Side-chain replacements in a minibinder against a Tumebacillus ArsR-type protein

The target is an HTH arsR-type domain-containing protein from Tumebacillus.

Target sequence: MEKKQKKVIDVTLEQSKLLASALRMQIMNLIAETPRTAKQVADLLQKTPGNIHYHMQRLYDADLLELVDTRTVGGVVEKYYLSKGTQFNTQTLAEDSFPISEQLLENRTRVASRMILSAEEAQAFLEEFHGLLHKYEMREVTGDEYVINLFFGKMKAEGEE

Starting minibinder: GERKEIERRIGDTLKILTIEQPSERILVVTNYVADYKLGLYNTTTYVYTYDENGELLSIDTTYIFGKLPR

Predicted complex (target, then binder):
């Protein structure tokens, strides 16, 4: 029988930025129902403890984690964290969609295109784009975190007739 | 609406991407990830809502974490 929060948790845009990370999603999943220290999470993900500690601290500071136990063993403080819940919802309005600031990125690449598409072609494009993202998200988690933000939409009609 | 599914497997991880359009103004994209080594799953669902002119109004995102069934 689970003892964890079962309610849907609405999160802010700032909290959603943290959830839009493959590594932080893995961390959240590992401690969704089982309290763990940063070292325990690092061992399970085969990442360095310092890297995991940094990400867990960000999640905790954003109120997505709960500190549920603190132990001192041999003069070393061990903090056990648990996710605040198992379901998190956010709504992003079109003007605020995907709120990761470009200023957080280095070596940025910009691609722009203006295309004439039918409604069917626009739908197919979006589906293919999601498929491309899925392909790369299925790879072994190694390397650095990269972010893609796509603005894709129909241009508003201009002028009156 | 048409439903598309893309399945990929890497070691003990299974990922399934589902894309469907239940109405003219709603597109639903679901990313399911199962980790059989840890016995855990997560699901991220994006619901895109459009107005009558085809302009995006909002994206509703749900993150669900749980244990794989046994």
């Amino acid at each position: 029988m689970e003892k964890k929060q079962k309610k849907v948790i609405d999160v802010t845009l700032e909290q959603s930025k943290l959830l839009a990370s493959a590594l932080r999603m893995q961390i959240m999943n590992l401690i969704a129902e089982t309290p763990r220290t940063a070292k325990q999470v690092a061992d399970l993900l085969q990442k360095t403890p310092g890297n995991i500690h940094y990400h867990m601290q960000r999640l905790y500071d954003a109120d997505l984690l709960e500190l549920v136990d603190t132990r001192t063993v041999g003069g070393v403080v061990e903090k056990y964290y648990l996710s605040k819940g198992t379901q998190f919802n956010t709504q992003t309005l079109a003007e605020d969609s995907f709120p990761i600031s470009e200023q957080l990125l280095e070596n940025r690449t910009r691609v722009a295109s203006r295309m004439i598409l039918s409604a069917e072609e626009a739908q197919a494009f979006l589906e293919e784009f999601h498929g491309l993202l899925h392909k790369y998200e299925m790879r072994e988690v190694t390397g650095d975190e990269y972010v893609i933000n796509l603005f894709f939409g129909k241009m508003k009609a201009e002028g009156e007739e | 609406g048409e439903r598309k599914e893309i399945e990929r497997r890497i070691g003990d991880t299974l990922k399934i991407l589902t894309i469907e359009q239940p109405s003219e103004r709603i597109l639903v994209v679901t990313n399911y990830v199962a980790d059989y080594k840890l016995g855990l799953y997560n699901t991220t669902t994006y619901v895109y809502t459009y107005d009558e002119n085809g302009e995006l109004l909002s994206i509703d995102t749900t993150y669900i974490f749980g244990k794989l069934p046994r």

However plausible they look, the structures and binding effects described here are computed, not measured.

Trial 1 applies p.Val29Ala, p.Leu38Lys and p.Glu55Phe to the starting binder, the initial template, and comes out far behind in the prediction. The variant cannot be placed reliably. Binder Val29 had rested against target His130, and Leu38 had grazed target Leu30 and Leu44, so lost nonpolar contact may contribute.

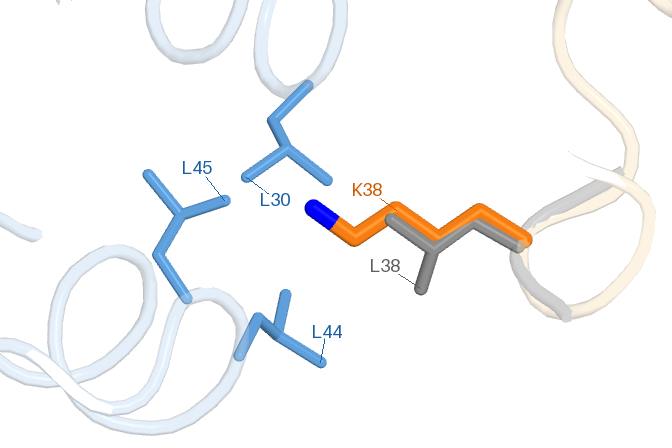
Replacement p.Leu38Lys laid onto the template's pose near target Leu30, Leu44 and Leu45, with the old side chain gray, the new one orange and the target blue. Dashes in these pictures mark polar contacts in a single prediction; only those that persist from model to model count as bonds in the text.

Trial 2, with p.Asn42Arg, p.Ser58Lys and p.Tyr63Phe, comes out level with the template, which is retained. Binder Arg42 settles against target Met25, and Lys58 keeps serine's contacts. Phe63 holds target Leu19, Met25 and Phe88 while adding Ser16 and Ala20. The loss of binder Lys4's salt bridge to target Glu127 may offset these gains.

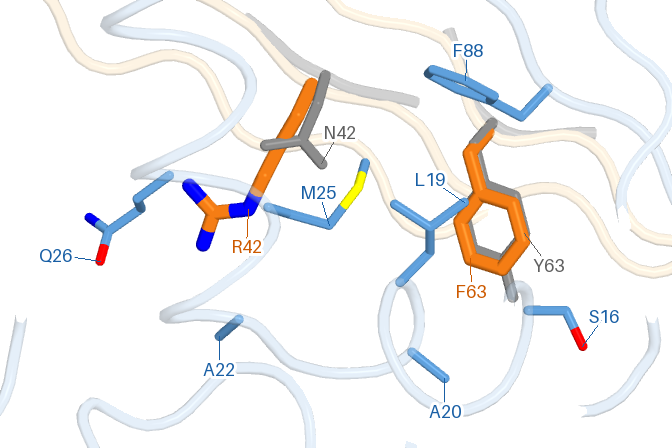
Replacements p.Tyr63Phe and p.Asn42Arg with target Leu19, Ala20, Met25 and Phe88.

Trial 3 combines p.Lys15Arg, p.Tyr48Phe and p.Phe65Ser and falls far behind, with no dependable predicted pose. The first two are conservative, but binder Phe65 had lain against target Met25, Met28, Asn29, Ala32 and Phe88. Serine probably cannot fill this largely hydrophobic site.

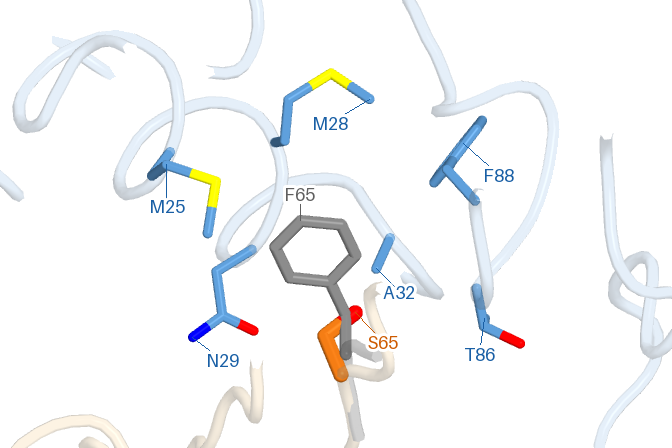
Replacement p.Phe65Ser laid onto the template's pose beside target Met25, Met28 and Phe88.

In trial 4, p.Ile19Tyr, p.Asn42Ile and p.Thr61Tyr come out behind in the prediction. Binder Tyr19 adds a hydrogen bond to the backbone of target Glu127, Ile42 meets target Met25 and Asn29, and Tyr61 reaches target Thr90 and Phe98. Binder Lys4 loses target Glu127, but that also happens in trial 2, so the contacts leave the decline unexplained.

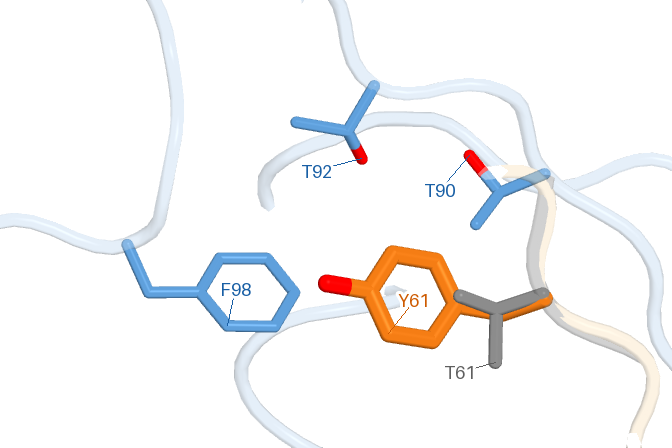
Replacement p.Thr61Tyr with target Thr90, Thr92 and Phe98.

Trial 5 pairs p.Arg8Lys with p.Gly66Arg and finishes far behind, lacking a credible modelled complex. Binder Arg8 had lain along target His134, Lys135 and Met138, whereas Gly66 had scarcely reached the target. Lysine's shorter reach or the new bulk at position 66 could be responsible.

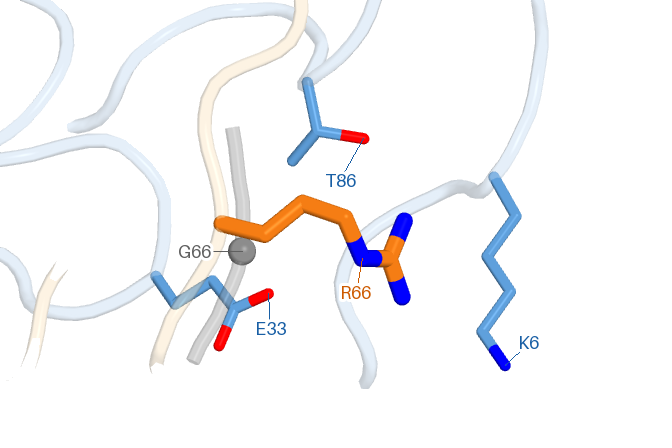
Replacement p.Gly66Arg near target Lys6, Glu33 and Thr86.

For trial 6, p.Arg8Gln and p.Phe65Val put the variant far behind in the prediction, its placement uncertain. Glutamine removes the charge at binder position 8. Valine keeps position 65 hydrophobic but is probably too short to span target Met25, Met28 and Phe88.

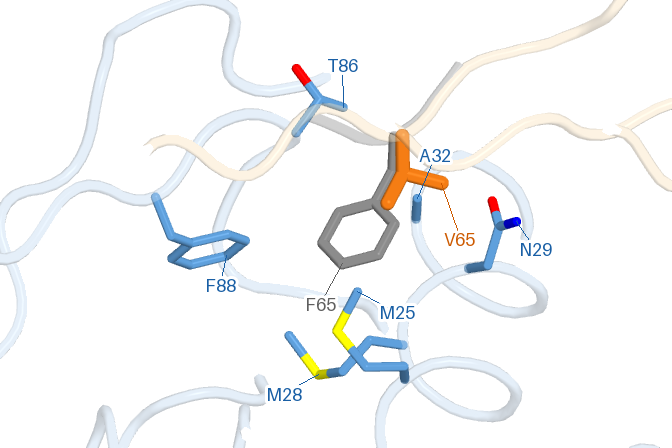
Replacement p.Phe65Val laid onto the template's pose beside target Met25, Met28 and Phe88.

Trial 7 introduces p.Lys15Asp and p.Ile16Val and comes out about even, leaving the template in place. Binder Asp15 trades lysine's contacts with target Glu137 and Met138 for a hydrogen bond to His134, and Val16 gives up only a marginal contact. These positions appear tolerant, even of this charge reversal.

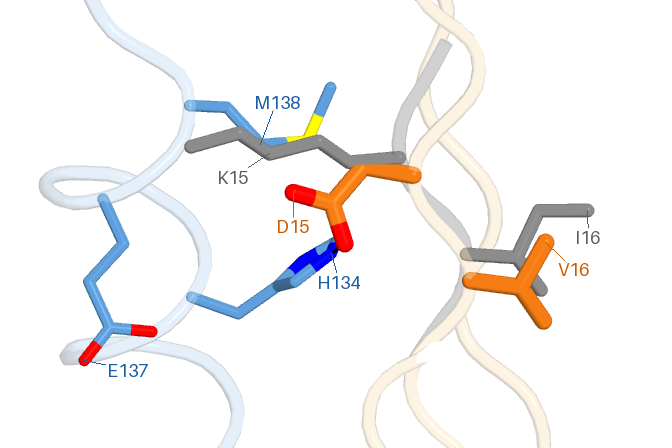
Replacements p.Lys15Asp and p.Ile16Val with target His134, Glu137 and Met138.

With p.Ile16Glu and p.Phe65Tyr, trial 8 comes out far behind, and no pose is predicted with confidence. Binder Ile16 had contributed little contact, although a charge there might disturb its strand. Tyrosine preserves the ring at position 65, but its hydroxyl may be hard to accommodate among the target's nonpolar side chains.

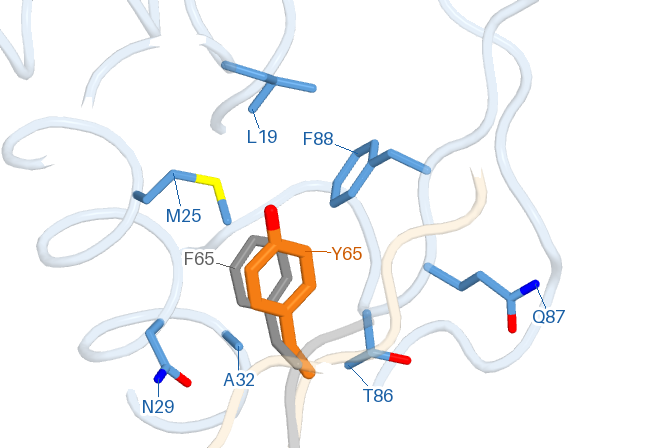
Replacement p.Phe65Tyr laid onto the template's pose beside target Leu19, Met25 and Phe88.

Trial 9 carries p.Ile19Phe, p.Tyr48Glu and p.Tyr63Asn and trails far behind in the prediction, without a settled pose. It removes the binder's rings from target His130 and from the Leu19, Met25 and Phe88 patch, while enlarging the residue beside target Glu127. Polar substitutes probably cover those surfaces poorly.

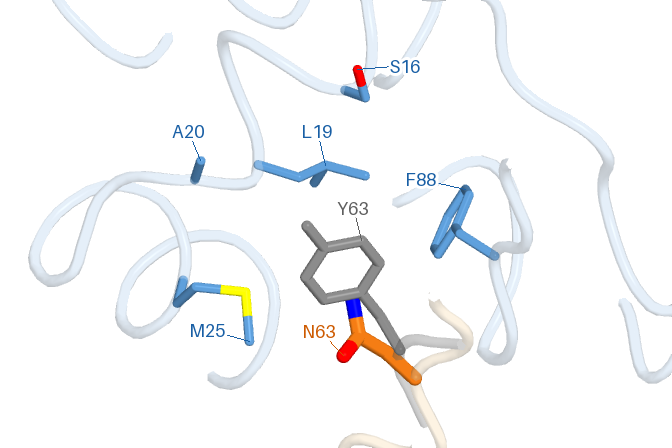
Replacement p.Tyr63Asn laid onto the template's pose beside target Leu19, Met25 and Phe88.

In trial 10, p.Leu38Ile and p.Thr61Leu come out behind. Binder Ile38 gains contact with target Leu30, and Leu61 keeps its backbone bond to target Thr90. However, binder Leu57 and Ile59 lose their backbone bonds to target Ala94 and Thr92. Threonine favors extended strands, so its removal may loosen this pairing.

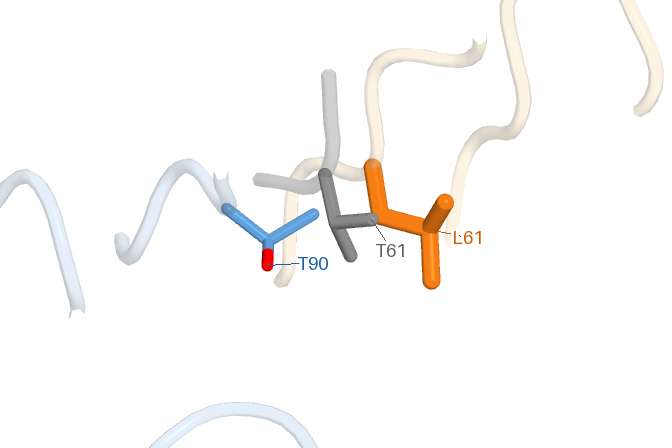
Replacement p.Thr61Leu with target Thr90.

Trial 11, comprising p.Ile19Gln, p.Leu38Asp and p.Asn42Ser, lands far behind with no trustworthy predicted pose. Binder Ile19 had leaned on target Glu127, while the other two had only brushed the target. Losing that hydrophobic side chain, or placing a charge near target Leu30 and Leu44, may be costly.

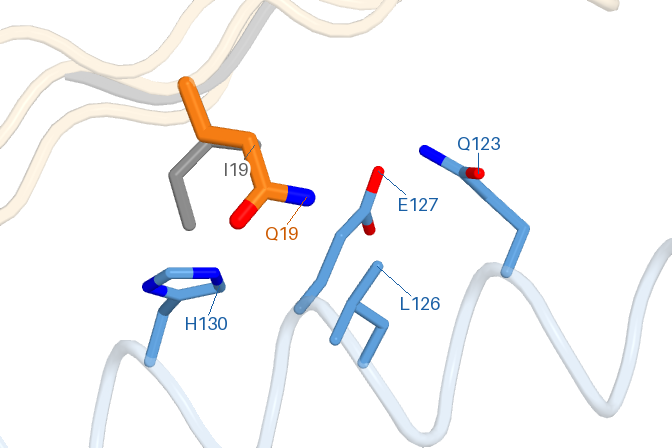
Replacement p.Ile19Gln laid onto the template's pose near target Gln123, Leu126, Glu127 and His130.

Trial 12 tests p.Asp60Ser and p.Phe65Ala and comes out far behind in the prediction, again without a reliable placement. Binder Asp60 had hydrogen-bonded to target Gln91, which serine may not reach, and alanine would leave the Phe65 site mostly empty.

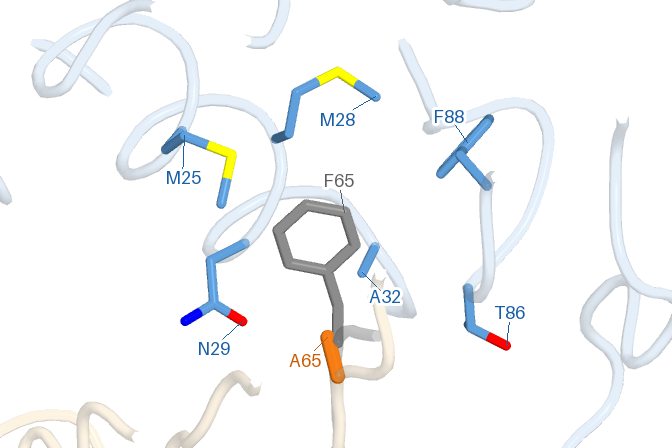
Replacement p.Phe65Ala laid onto the template's pose beside target Met25, Met28 and Phe88.

Trial 13 brings together p.Asn42Arg, p.Tyr46Lys and p.Tyr63Phe and comes out ahead in the prediction. Binder Arg42 lies against target Ala22 and Met25, and Phe63 again extends to target Ser16 and Ala20. Where binder Tyr46 had no lasting contact, Lys46 forms a salt bridge with target Glu137. That charge pair is a plausible advantage over trial 2, although the two variants also differ at position 58. All three replacements enter the template.

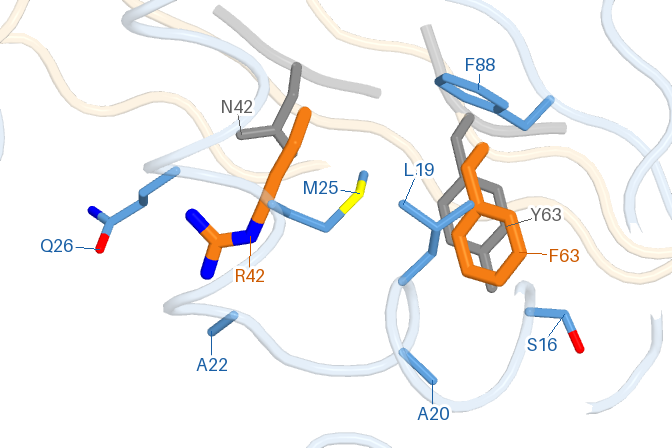
Replacements p.Tyr63Phe and p.Asn42Arg with target Ser16, Ala20, Ala22, Met25 and Phe88.

Adding p.Asp60Asn and p.Gly66Arg in trial 14 moves the design ahead in the prediction, and both are carried forward. Binder Asn60 preserves the hydrogen bond to target Gln91. Arg66 keeps glycine's backbone bond to target Asn29, adds a hydrogen bond to Thr86 and touches Lys6 despite their like charges. Binder Arg42 now bonds to target Asn29 and Phe65 reaches target Leu19, perhaps outweighing binder Lys67's lost salt bridge to target Glu33. Arg66 is thus acceptable here, which shifts suspicion in trial 5 toward p.Arg8Lys.

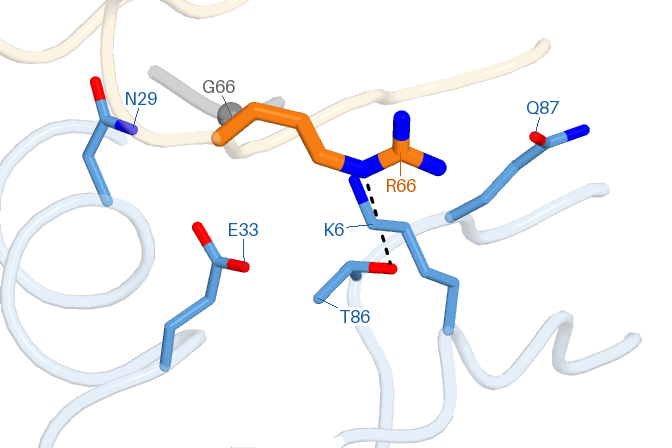
Replacement p.Gly66Arg with target Lys6, Asn29 and Thr86.

Trial 15 makes p.Ile19Glu and p.Arg42Ser and drops far behind in the prediction. Binder Glu19 no longer contacts target Glu127, possibly through charge repulsion. Ser42 hardly reaches target Met25 and Asn29, losing arginine's packing and hydrogen bond. Binder Asn60's bond to target Gln91 and Phe65's contact with target Leu19 also disappear.

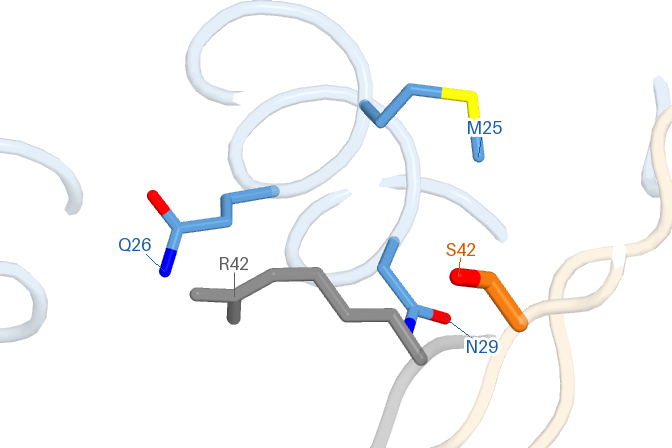
Replacement p.Arg42Ser with target Met25, Gln26 and Asn29.

In trial 16, p.Lys15Ser and the reversion p.Arg66Gly come out behind the template. Binder Ser15 exchanges a hydrogen bond to the backbone of target Met138 for one to His134. Gly66 loses target Lys6 and Thr86, and binder Phe65 withdraws from target Leu19. Since position 15 tolerates aspartate in trial 7, the missing arginine is the likelier cause.

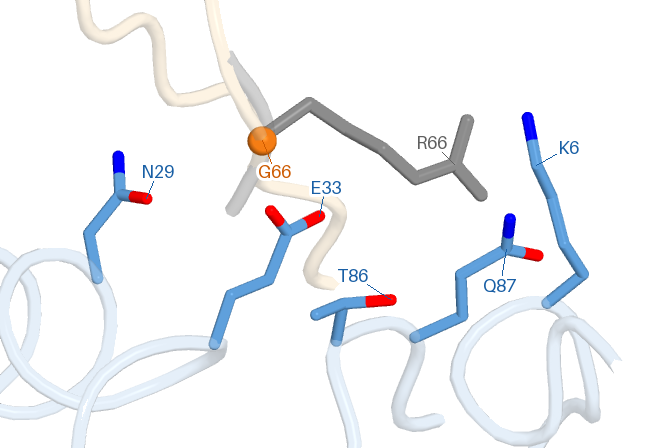
Replacement p.Arg66Gly with target Lys6, Asn29 and Thr86.

Trial 17, with p.Val29Ile and p.Asn31Asp, is level in the prediction and is not adopted. Binder Ile29 meets target His130 as valine does. Asp31 forfeits asparagine's hydrogen bond to target His134 and approaches the like-charged Glu137, at no evident net cost.

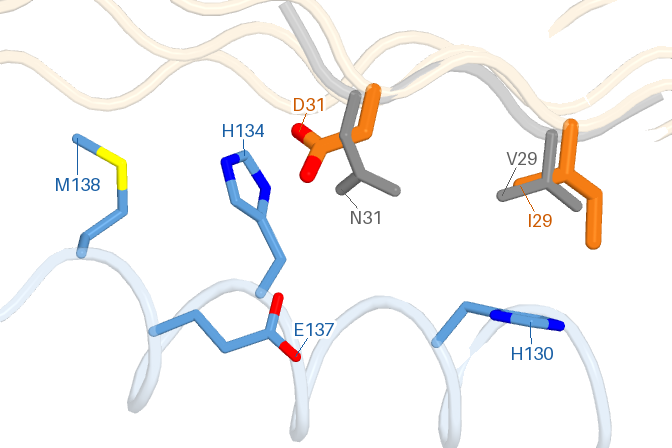
Replacements p.Asn31Asp and p.Val29Ile with target His130, His134 and Glu137.

Trial 18 combines p.Gln21Arg and p.Thr44Val, comes out ahead in the prediction and becomes the template. Binder Gln21, in a loop, had no persistent contact in the preceding template, whereas the longer Arg21 touches and hydrogen-bonds to target Gln123. Val44 swaps threonine's hydroxyl for a methyl group and nestles against target Met25. Binder Lys46's salt bridge to target Glu137, which had lapsed, returns. Either replacement could account for the gain.

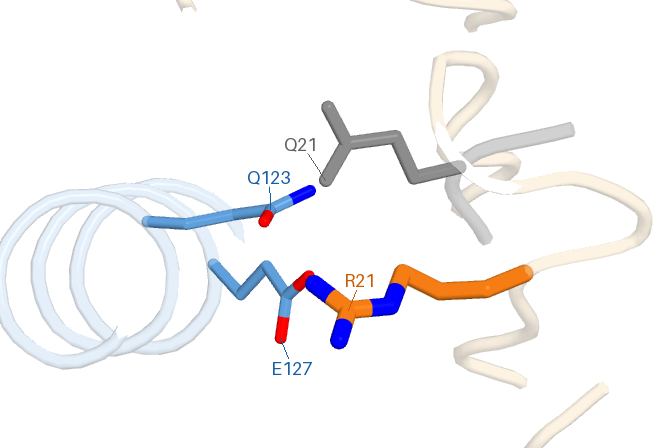
Replacement p.Gln21Arg with target Gln123 and Glu127.

Trial 19 applies p.Leu27Ala, p.Leu38Phe and p.Phe63Glu and comes out far behind, with no convincing predicted pose. Binder Leu27 had only skimmed target His130, and Leu38 had rested on target Leu44, where a ring may fit poorly. Glu63 would put a charge into the hydrophobic patch of target Leu19, Ala20, Met25 and Phe88, probably the greatest liability.

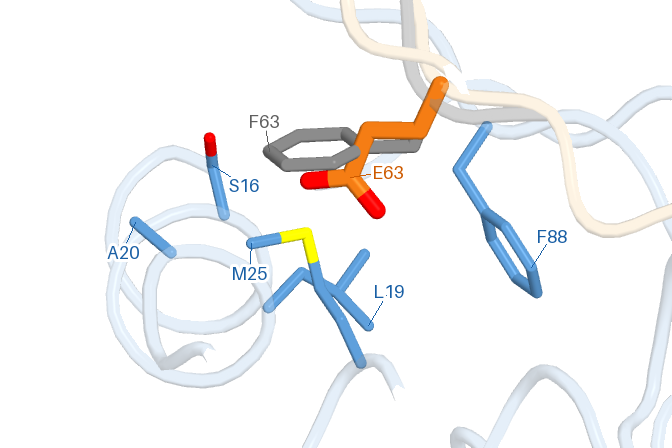
Replacement p.Phe63Glu laid onto the template's pose beside target Leu19, Ala20, Met25 and Phe88.

The best design overall is that of trial 18, which comes out far ahead of the start and has a confidently predicted interface. It carries p.Gln21Arg, p.Asn42Arg, p.Thr44Val, p.Tyr46Lys, p.Asp60Asn, p.Tyr63Phe and p.Gly66Arg.

Final minibinder: GERKEIERRIGDTLKILTIERPSERILVVTNYVADYKLGLYRTVTKVYTYDENGELLSINTTFIFRKLPR

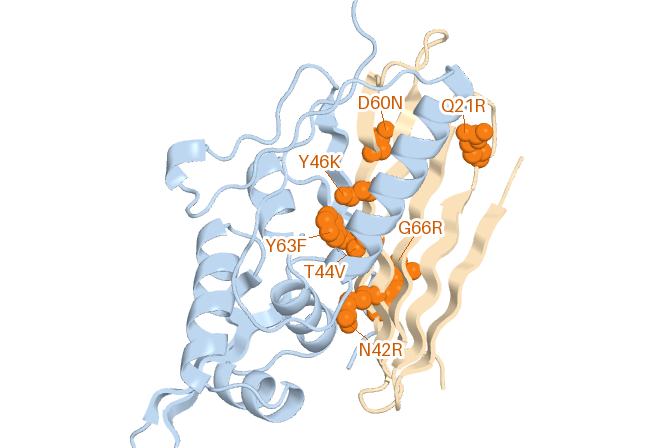
The final complex, with the target pale blue, the binder pale orange and side chains that differ from the start as orange spheres.

For this target, the predictions favor a binder strand, residues 57 to 65, that pairs backbone to backbone with target Thr86 to Ala94 and keeps threonine at 61. Phenylalanines at binder positions 63 and 65 cover the hydrophobic surface around target Leu19, Met25 and Phe88, with Val44 alongside. Tyrosine also serves at 63, but every variant that replaces Phe65 falls far behind. Around this core, the favored binder residues are long and basic: Arg21 toward target Gln123, Arg42 toward Asn29, Lys46 toward Glu137 and Arg66 near Thr86. Binder Asn60 supplies a polar partner for target Gln91. The predictions argue against small or charged residues at 63 and 65, serine at 42, and replacing binder Arg8, Ile19 or Leu38. Because every trial combines replacements, each single-position preference remains an inference.